Designing a minibinder against a Rhabditida DB domain

The target is a domain of unknown function DB domain-containing protein from Rhabditida.

Target sequence: MKACCARQTTADKECKKKFCGFNAINQNNILHFLNMCSPRNDTVRLMWDCASSKRDHVQCCKKKNVLPACMPYCQASHRTPIDYLNHLICLQNFNTIRDCFKDYLNGNPNIYGDQ

Starting binder sequence: PKFSEREIRRLVHKILPNAIRSFLRDVRSEHSHHHHHHDDDDDDDLDRRIERFTDFLTRQLMRFLRRNGIDVDEDDVKDDIRRLFDELRRQQ

Computed backbone of the complex, before any changes:
Amino acid sequence: MKACCARQTTADKECKKKFCGFNAINQNNILHFLNMCSPRNDTVRLMWDCASSKRDHVQCCKKKNVLPACMPYCQASHRTPIDYLNHLICLQNFNTIRDCFKDYLNGNPNIYGDQ
Amino acid sequence: PKFSEREIRRLVHKILPNAIRSFLRDVRSEHSHHHHHHDDDDDDDLDRRIERFTDFLTRQLMRFLRRNGIDVDEDDVKDDIRRLFDELRRQQ
């Protein structure tokens, strides 16, 4: 994840330093992240692209019992972290969805091809 | 759109304290790098950041409550969040 964020040169440097990493962002601090970073350029979307690898994670999310109403957050092109503000119920699934992203990236190159 | 008021209260009671604790932990980490600075200026900056986050949480919670058909006064929600902030700030 960090290698991908380093290539996102237009994303806010402070936000990348604090929140780029699967161990750095969780269901407890996502609202703080959104408050801090959503007004700063396209930072939230760019960092989420790195986290999700812009892939479909529905199979992993179903296996881990993500709420059906929250499944769009497993499809990186359908919902972004800003949309959690509209669907607070889905914050309960945030860590599960994040872990699906982490598991994929552990076995695959990032969106820039880094291994 | 089928969440009961009880389910919504349980969600809020779980999410808000953890969000506030995480905010306070992050702000304190920044503060410890500058522990040689004047405390009065640091307290004013902290209070401003707390109010900004309180306003953000209030707006998000009000939007969520209204979408679920719960009609509450925004000032009452904001005061509840301020009280929770004060409690959690004191516990640390």
């Amino acid at each position: 994840m960090k290698a991908c964020c380093a290539r996102q040169t237009t994303a806010d440097k402070e936000c990348k330093k604090k929140f780029c990493g699967f161990n750095a962002i969780n269901q407890n601090n996502i609202l703080h992240f959104l408050n801090m970073c959503s007004p700063r350029n396209d930072t939230v979307r760019l960092m989420w692209d790195c986290a999700s690898s812009k892939r479909d994670h529905v199979q992993c999310c179903k296996k881990k019992n993500v709420l059906p109403a929250c499944m769009p957050y497993c499809q990186a092109s359908h919902r972004t972290p800003i949309d959690y503000l509209n669907h607070l119920i889905c914050l309960q699934n945030f860590n599960t969805i994040r872990d699906c992203f982490k598991d994929y990236l552990n076995g695959n190159p990032n969106i820039y091809g880094d291994q | 759109p089928k969440f009961s008021e009880r389910e919504i209260r349980r969600l809020v009671h779980k999410i808000l304290p953890n969000a506030i604790r995480s905010f306070l932990r992050d702000v304190r980490s920044e503060h410890s790098h500058h522990h040689h600075h004047h405390d009065d200026d640091d307290d004013d900056d902290l209070d401003r950041r707390i109010e900004r986050f309180t306003d953000f949480l209030t707006r998000q919670l009000m939007r969520f409550l209204r979408r679920n058909g719960i009609d509450v006064d925004e000032d009452d929600v904001k005061d509840d969040i301020r009280r929770l902030f004060d409690e959690l700030r004191r516990q640390q």

All structures and effects on binding described here are computed, not measured.

The first trial makes the binder replacements N18E and R67K. N18 hydrogen-bonds to the target's N28, and R67 rests against the target's N86 and hydrogen-bonds to its backbone. The pair is predicted to be neutral, so the starting design remains the running best. E18 touches N28 without the hydrogen bond, suggesting that this bond contributes little, while K67 preserves the backbone bond.

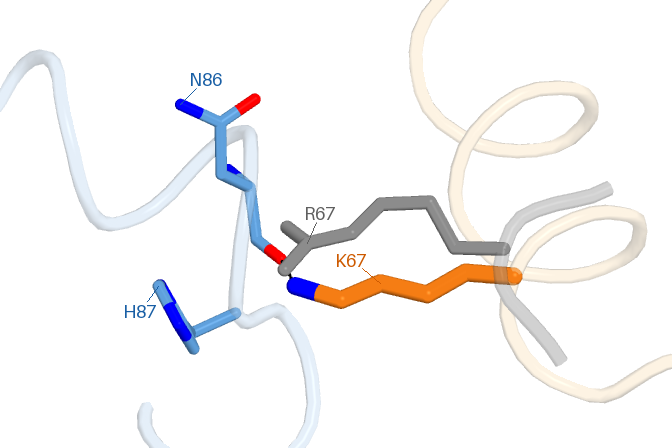
R67K beside target N86 and H87, with the old side chain gray, the new one orange and target residues blue. Throughout, dashed lines are the polar contacts of just the one model drawn; a bond that most other predictions lack is treated as absent in the text.

The second trial combines Q60V, at a helix 2 position touching target L85, with R67Q, at the contact with target N86. The design ranks higher and becomes the running best. V60 reaches both L85 and L88 of the target, whereas Q67 only grazes N86. A nonpolar valine plausibly suits these leucines better than glutamine does, although neither replacement is tested alone.

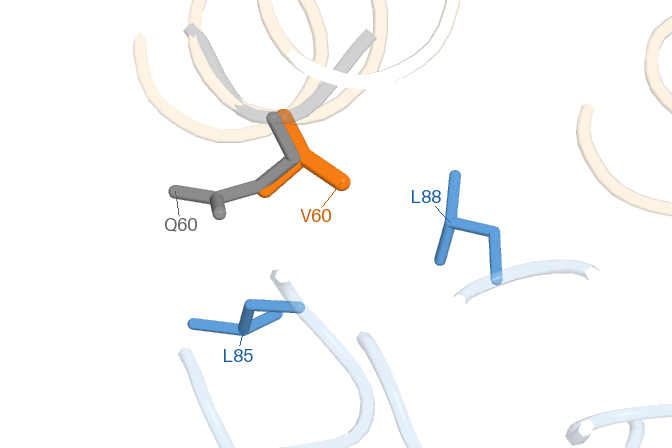
Q60V with target L85 and L88.

Next come F3I and I15V. The binder's F3 lies against target I89, and its I15 against target L91. Predicted binding is essentially unchanged, and neither is kept. I3 maintains the I89 contact, while the shorter V15 only brushes target L31 and L91. Modest trimming of these hydrophobic side chains appears tolerable.

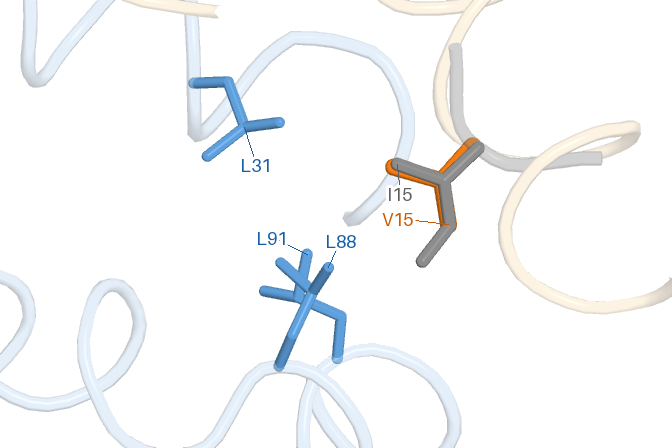
I15V with target L31, L88 and L91.

The fourth trial introduces F23E, E30D and F64M. F23 touches target H32, E30 forms a salt bridge with target K18 near the like-charged E14, and F64 meets target L88. The predicted effect is strongly negative, and all are discarded. E23 hydrogen-bonds to H32, and D30 and M64 keep their predecessors' partners, but binder L57 loses contact with target L31. Exchanging an aromatic ring for a charge at position 23 may be costly, though the other replacements could contribute.

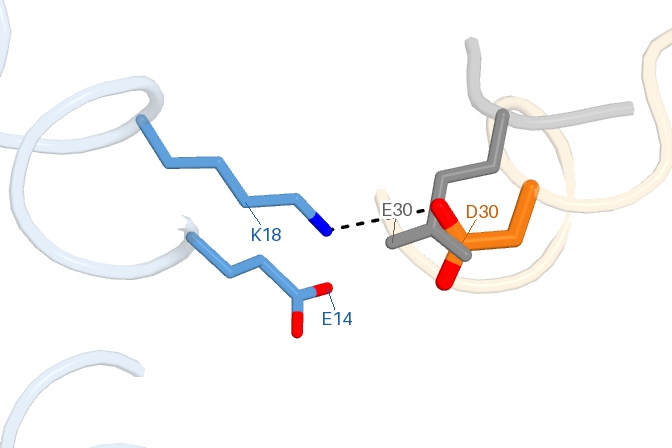
E30D with target E14 and K18.

In the fifth trial, F3I accompanies L11A and F56H. F3 touches target I89, L11 touches target I89 and Q92, and F56 nestles among target L31, L34, N35 and L85. This design ranks far lower and is dropped. It cannot be placed reliably on the target, so its contacts are unknown. Since F3I was tolerated earlier, the likelier causes are the shortened side chain at 11 and the polar ring at 56.

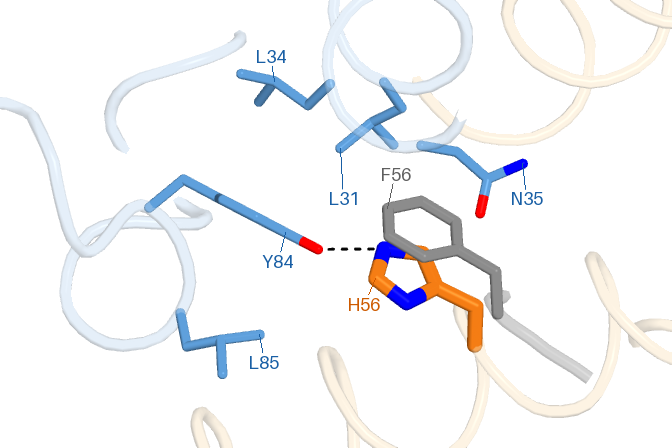
F56H with target L31, L34, N35, Y84 and L85.

The sixth trial applies E30Q, R52Q and F56K. E30 pairs with target K18, R52 grazes target N35 and M36, and F56 occupies its leucine-rich site. Predicted binding is much weaker, leaving the running best in place. No dependable binding arrangement emerges. Burying a charged lysine among leucines would be unfavorable, but removing the salt bridge at 30 may also matter.

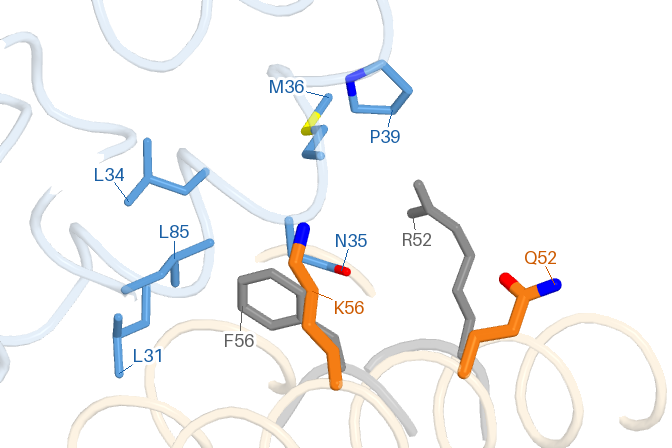
F56K and R52Q with target L31, L34, N35, M36, P39 and L85.

N18D, F23L and R63L make up the seventh trial. N18 and R63 hydrogen-bond to target N28 and N86, respectively, and F23 leans on target H32. The set is predicted to be neutral and is not retained. Each new residue touches the same partner, but both hydrogen bonds disappear, as does one from binder S22 to the N28 backbone. These bonds seem dispensable, and leucine apparently serves at 23.

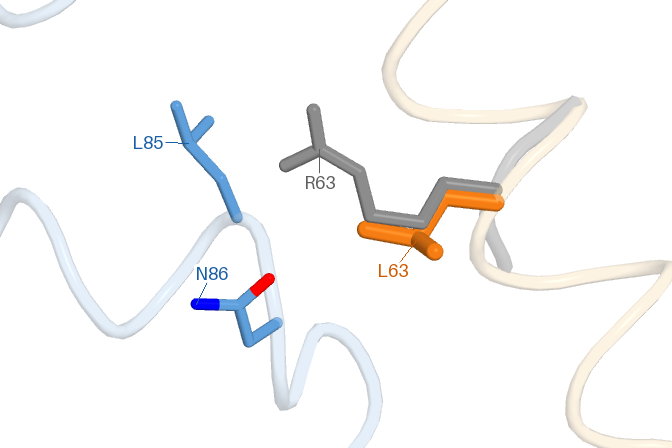
R63L with target L85 and N86.

The eighth trial brings together E30D, N68H and D86A. Of the original binder residues, only E30 has a steady target contact, its salt bridge to K18. The design is predicted to bind better, and all three replacements enter the running best. D30 retains the bridge and remains near target E14, H68 skims target I89, and A86 makes no lasting contact. Binder F64 now also reaches I89, which may help, but no single replacement can be credited.

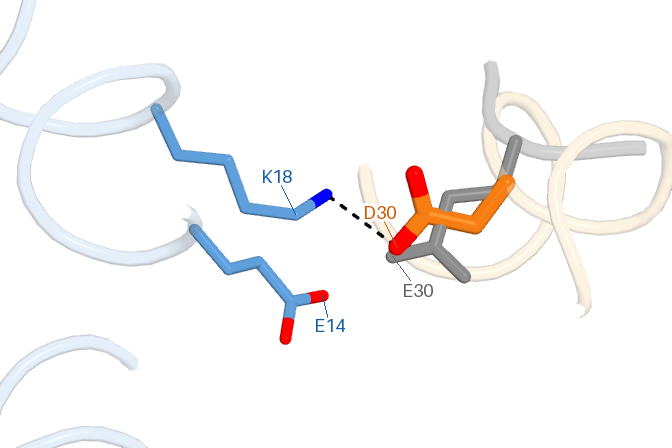
E30D with target E14 and K18.

The ninth trial pairs F23H with F53N. F23 contacts target H32, and F53 lies across target L31, H32 and N35. The pair is predicted to be highly deleterious and is set aside. The modelled complex is too uncertain to show new contacts. Both replacements add polarity, probably depriving the region around H32 of nonpolar cover.

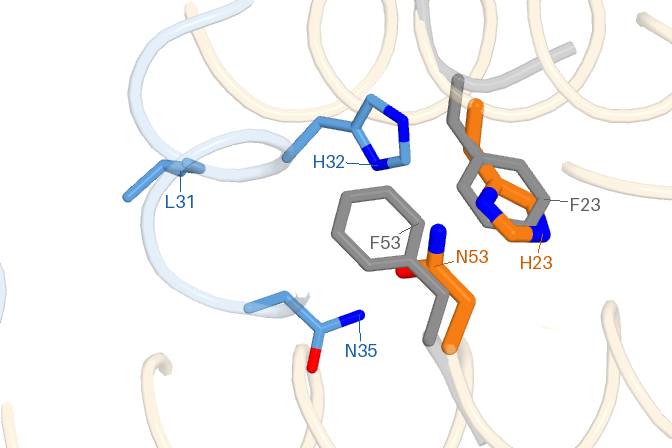
F53N and F23H with target L31, H32 and N35.

In the tenth trial, the replacements are F3Y, A19S and S22A. F3 touches target I89, A19 touches target L31, and S22 contacts target N29 while hydrogen-bonding to the N28 backbone. The predicted effect is positive, making this the running best. Y3 stays against I89, S19 lightly touches N28 and L31, and A22 keeps N29 without the hydrogen bond. The contacts do not explain the gain, although alanine's preference for helices could contribute.

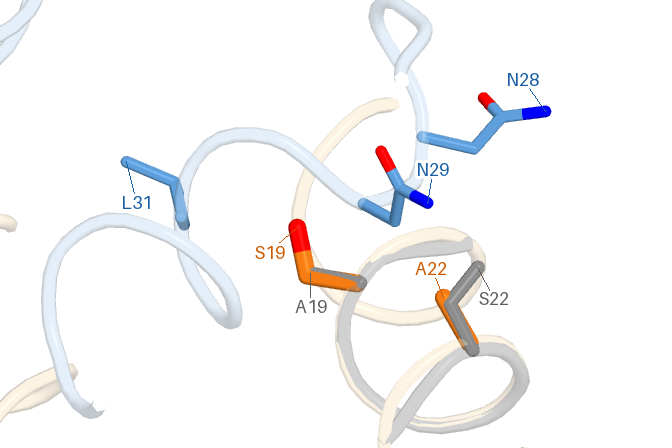
S22A and A19S with target N28, N29 and L31.

The eleventh trial tests P1S, S19K and F53L. P1 just reaches target A69, S19 sits close to target N28 and L31, and F53 covers target L31, H32 and N35. The variant ranks far lower and is not kept. Its position on the target is unresolved. Lysine may crowd a spot previously held by small residues, and leucine may not replace the broad face of F53.

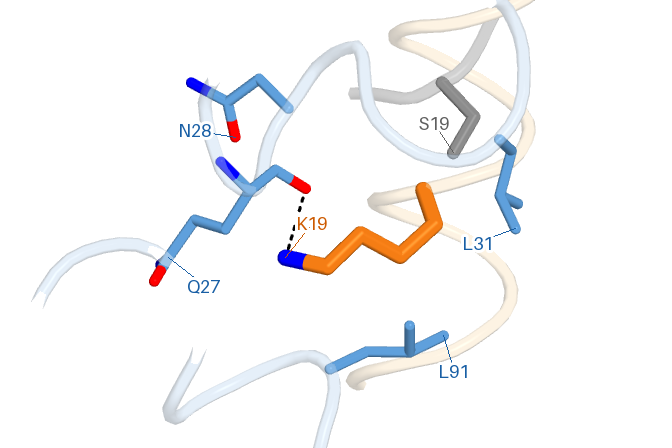
S19K with target Q27, N28, L31 and L91.

R10E, S32A and V77L follow in the twelfth trial, all at binder positions without steady target contact. The ranking hardly moves, so the running best stands. The new residues likewise stay clear of the target, which probably explains the indifference, even though binder I15 loses its contact with target L91.

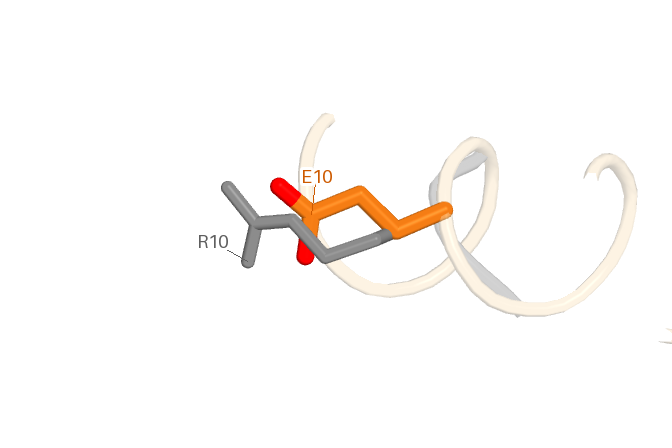
R10E, with no target residue close enough to be drawn.

The thirteenth trial combines L11N, F53L and F64R. On the target, L11 meets I89 and Q92, F53 meets L31, H32 and N35, and F64 meets L88 and I89. Predicted binding is far weaker, and the set is rejected. No trustworthy complex is obtained. Polar and charged side chains probably suit the patch around I89 poorly, while the recurring F53L remains a suspect.

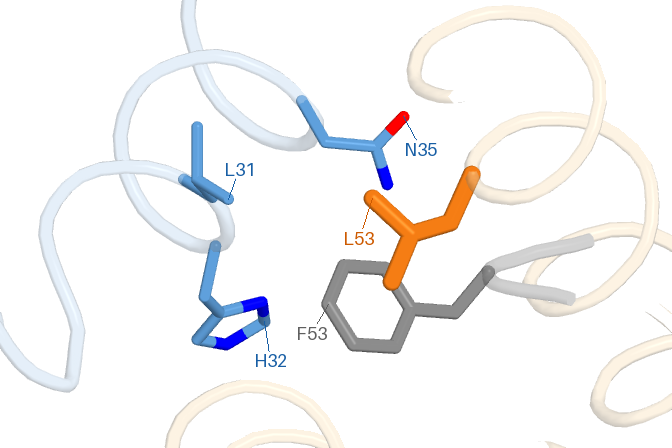
F53L with target L31, H32 and N35.

The fourteenth trial makes D26Y and F53H. D26 forms a salt bridge with target K18 and a hydrogen bond with target H32, while F53 spans target L31, H32 and N35. The design is predicted to bind worse and is not adopted. Y26 spreads over target K18, F19, H32 and M36 but forms neither polar interaction, and H53 retains only H32. Binder N18 and R52 also lose hydrogen bonds, and F56 loses target L34. The added surface apparently cannot compensate.

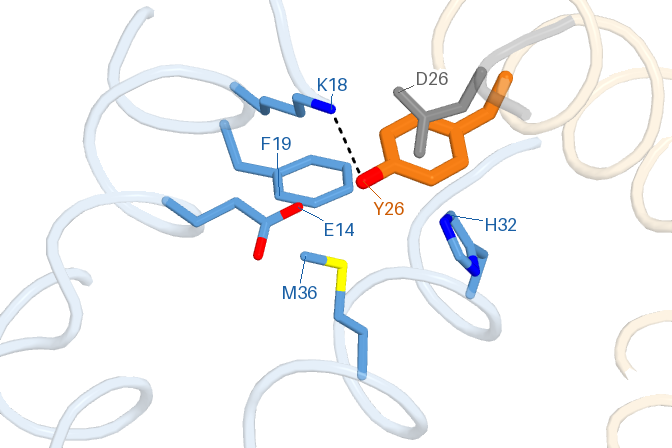
D26Y with target E14, K18, F19, H32 and M36.

In the fifteenth trial, F23M alters the contact with target H32, and F85L changes a binder residue with no steady target partner. The predicted effect is negligible, and the running best is unchanged. M23 still touches H32, and the binder's L85 stays away from the target, though F53 loses target L31. Like leucine, methionine seems to supply enough nonpolar surface at 23.

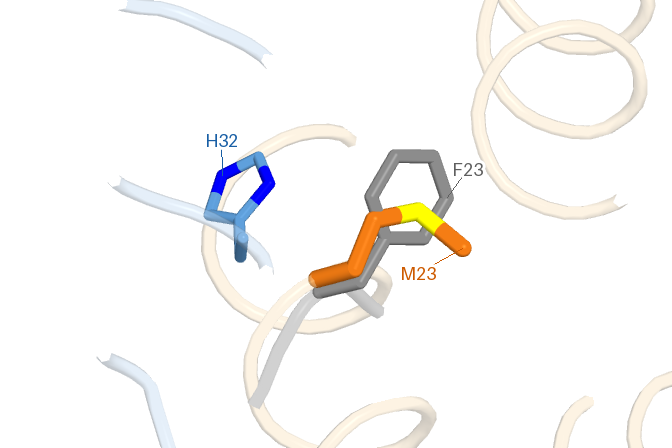
F23M with target H32.

The sixteenth trial introduces F23Y, D26E and L61A. F23 rests on target H32, D26 bonds with target K18 and H32, and L61 grazes target L88. The design ranks lower and is discarded. Y23 and E26 preserve the contact, salt bridge and hydrogen bond, while A61 no longer reaches the target. Binder N18, R52 and F56 suffer the same losses as in the fourteenth trial. Both trials enlarge residue 26, which may shift the fit, but neither isolates that change.

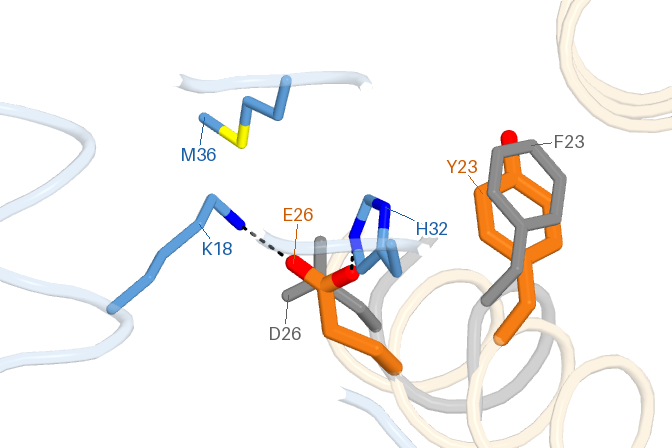
D26E and F23Y with target K18, H32 and M36.

The best design overall comes from the tenth trial and carries F3Y, A19S, S22A, E30D, Q60V, R67Q, N68H and D86A. It ranks far higher than the starting design, and its interface is predicted with confidence.

Final binder sequence: PKYSEREIRRLVHKILPNSIRAFLRDVRSDHSHHHHHHDDDDDDDLDRRIERFTDFLTRVLMRFLRQHGIDVDEDDVKDDIRRLFAELRRQQ

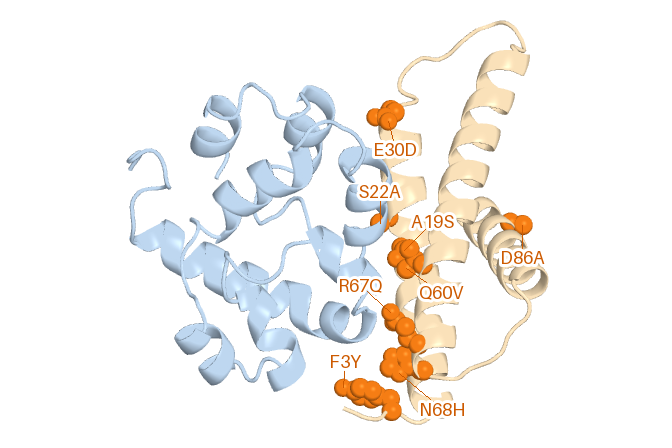
The final complex, with the target pale blue, the binder pale orange and side chains that differ from the start as orange spheres.

The predictions favor a binder that covers this target's hydrophobic surface with nonpolar side chains. Phenylalanines at binder positions 53 and 56 lie over the target's L31, H32, L34, N35 and L85. Binder V60, F64, L11 and Y3 extend that cover across target L85, L88 and I89. Position 23, against target H32, appears to accept phenylalanine, leucine or methionine. Beside it, the predictions favor aspartate at 26 to engage target K18 and H32, and an acidic residue at 30 to pair with K18. Small residues seem to suit 19 and 22, while the hydrogen bonds from 18, 22, 63 and 67 appear expendable.

The predictions disfavor designs with polar or charged replacements at 11, 23, 53, 56 or 64, a shortened side chain at 11, leucine at 53, lysine at 19 or a larger residue at 26. Because these replacements all came in combinations, the share of each remains an inference.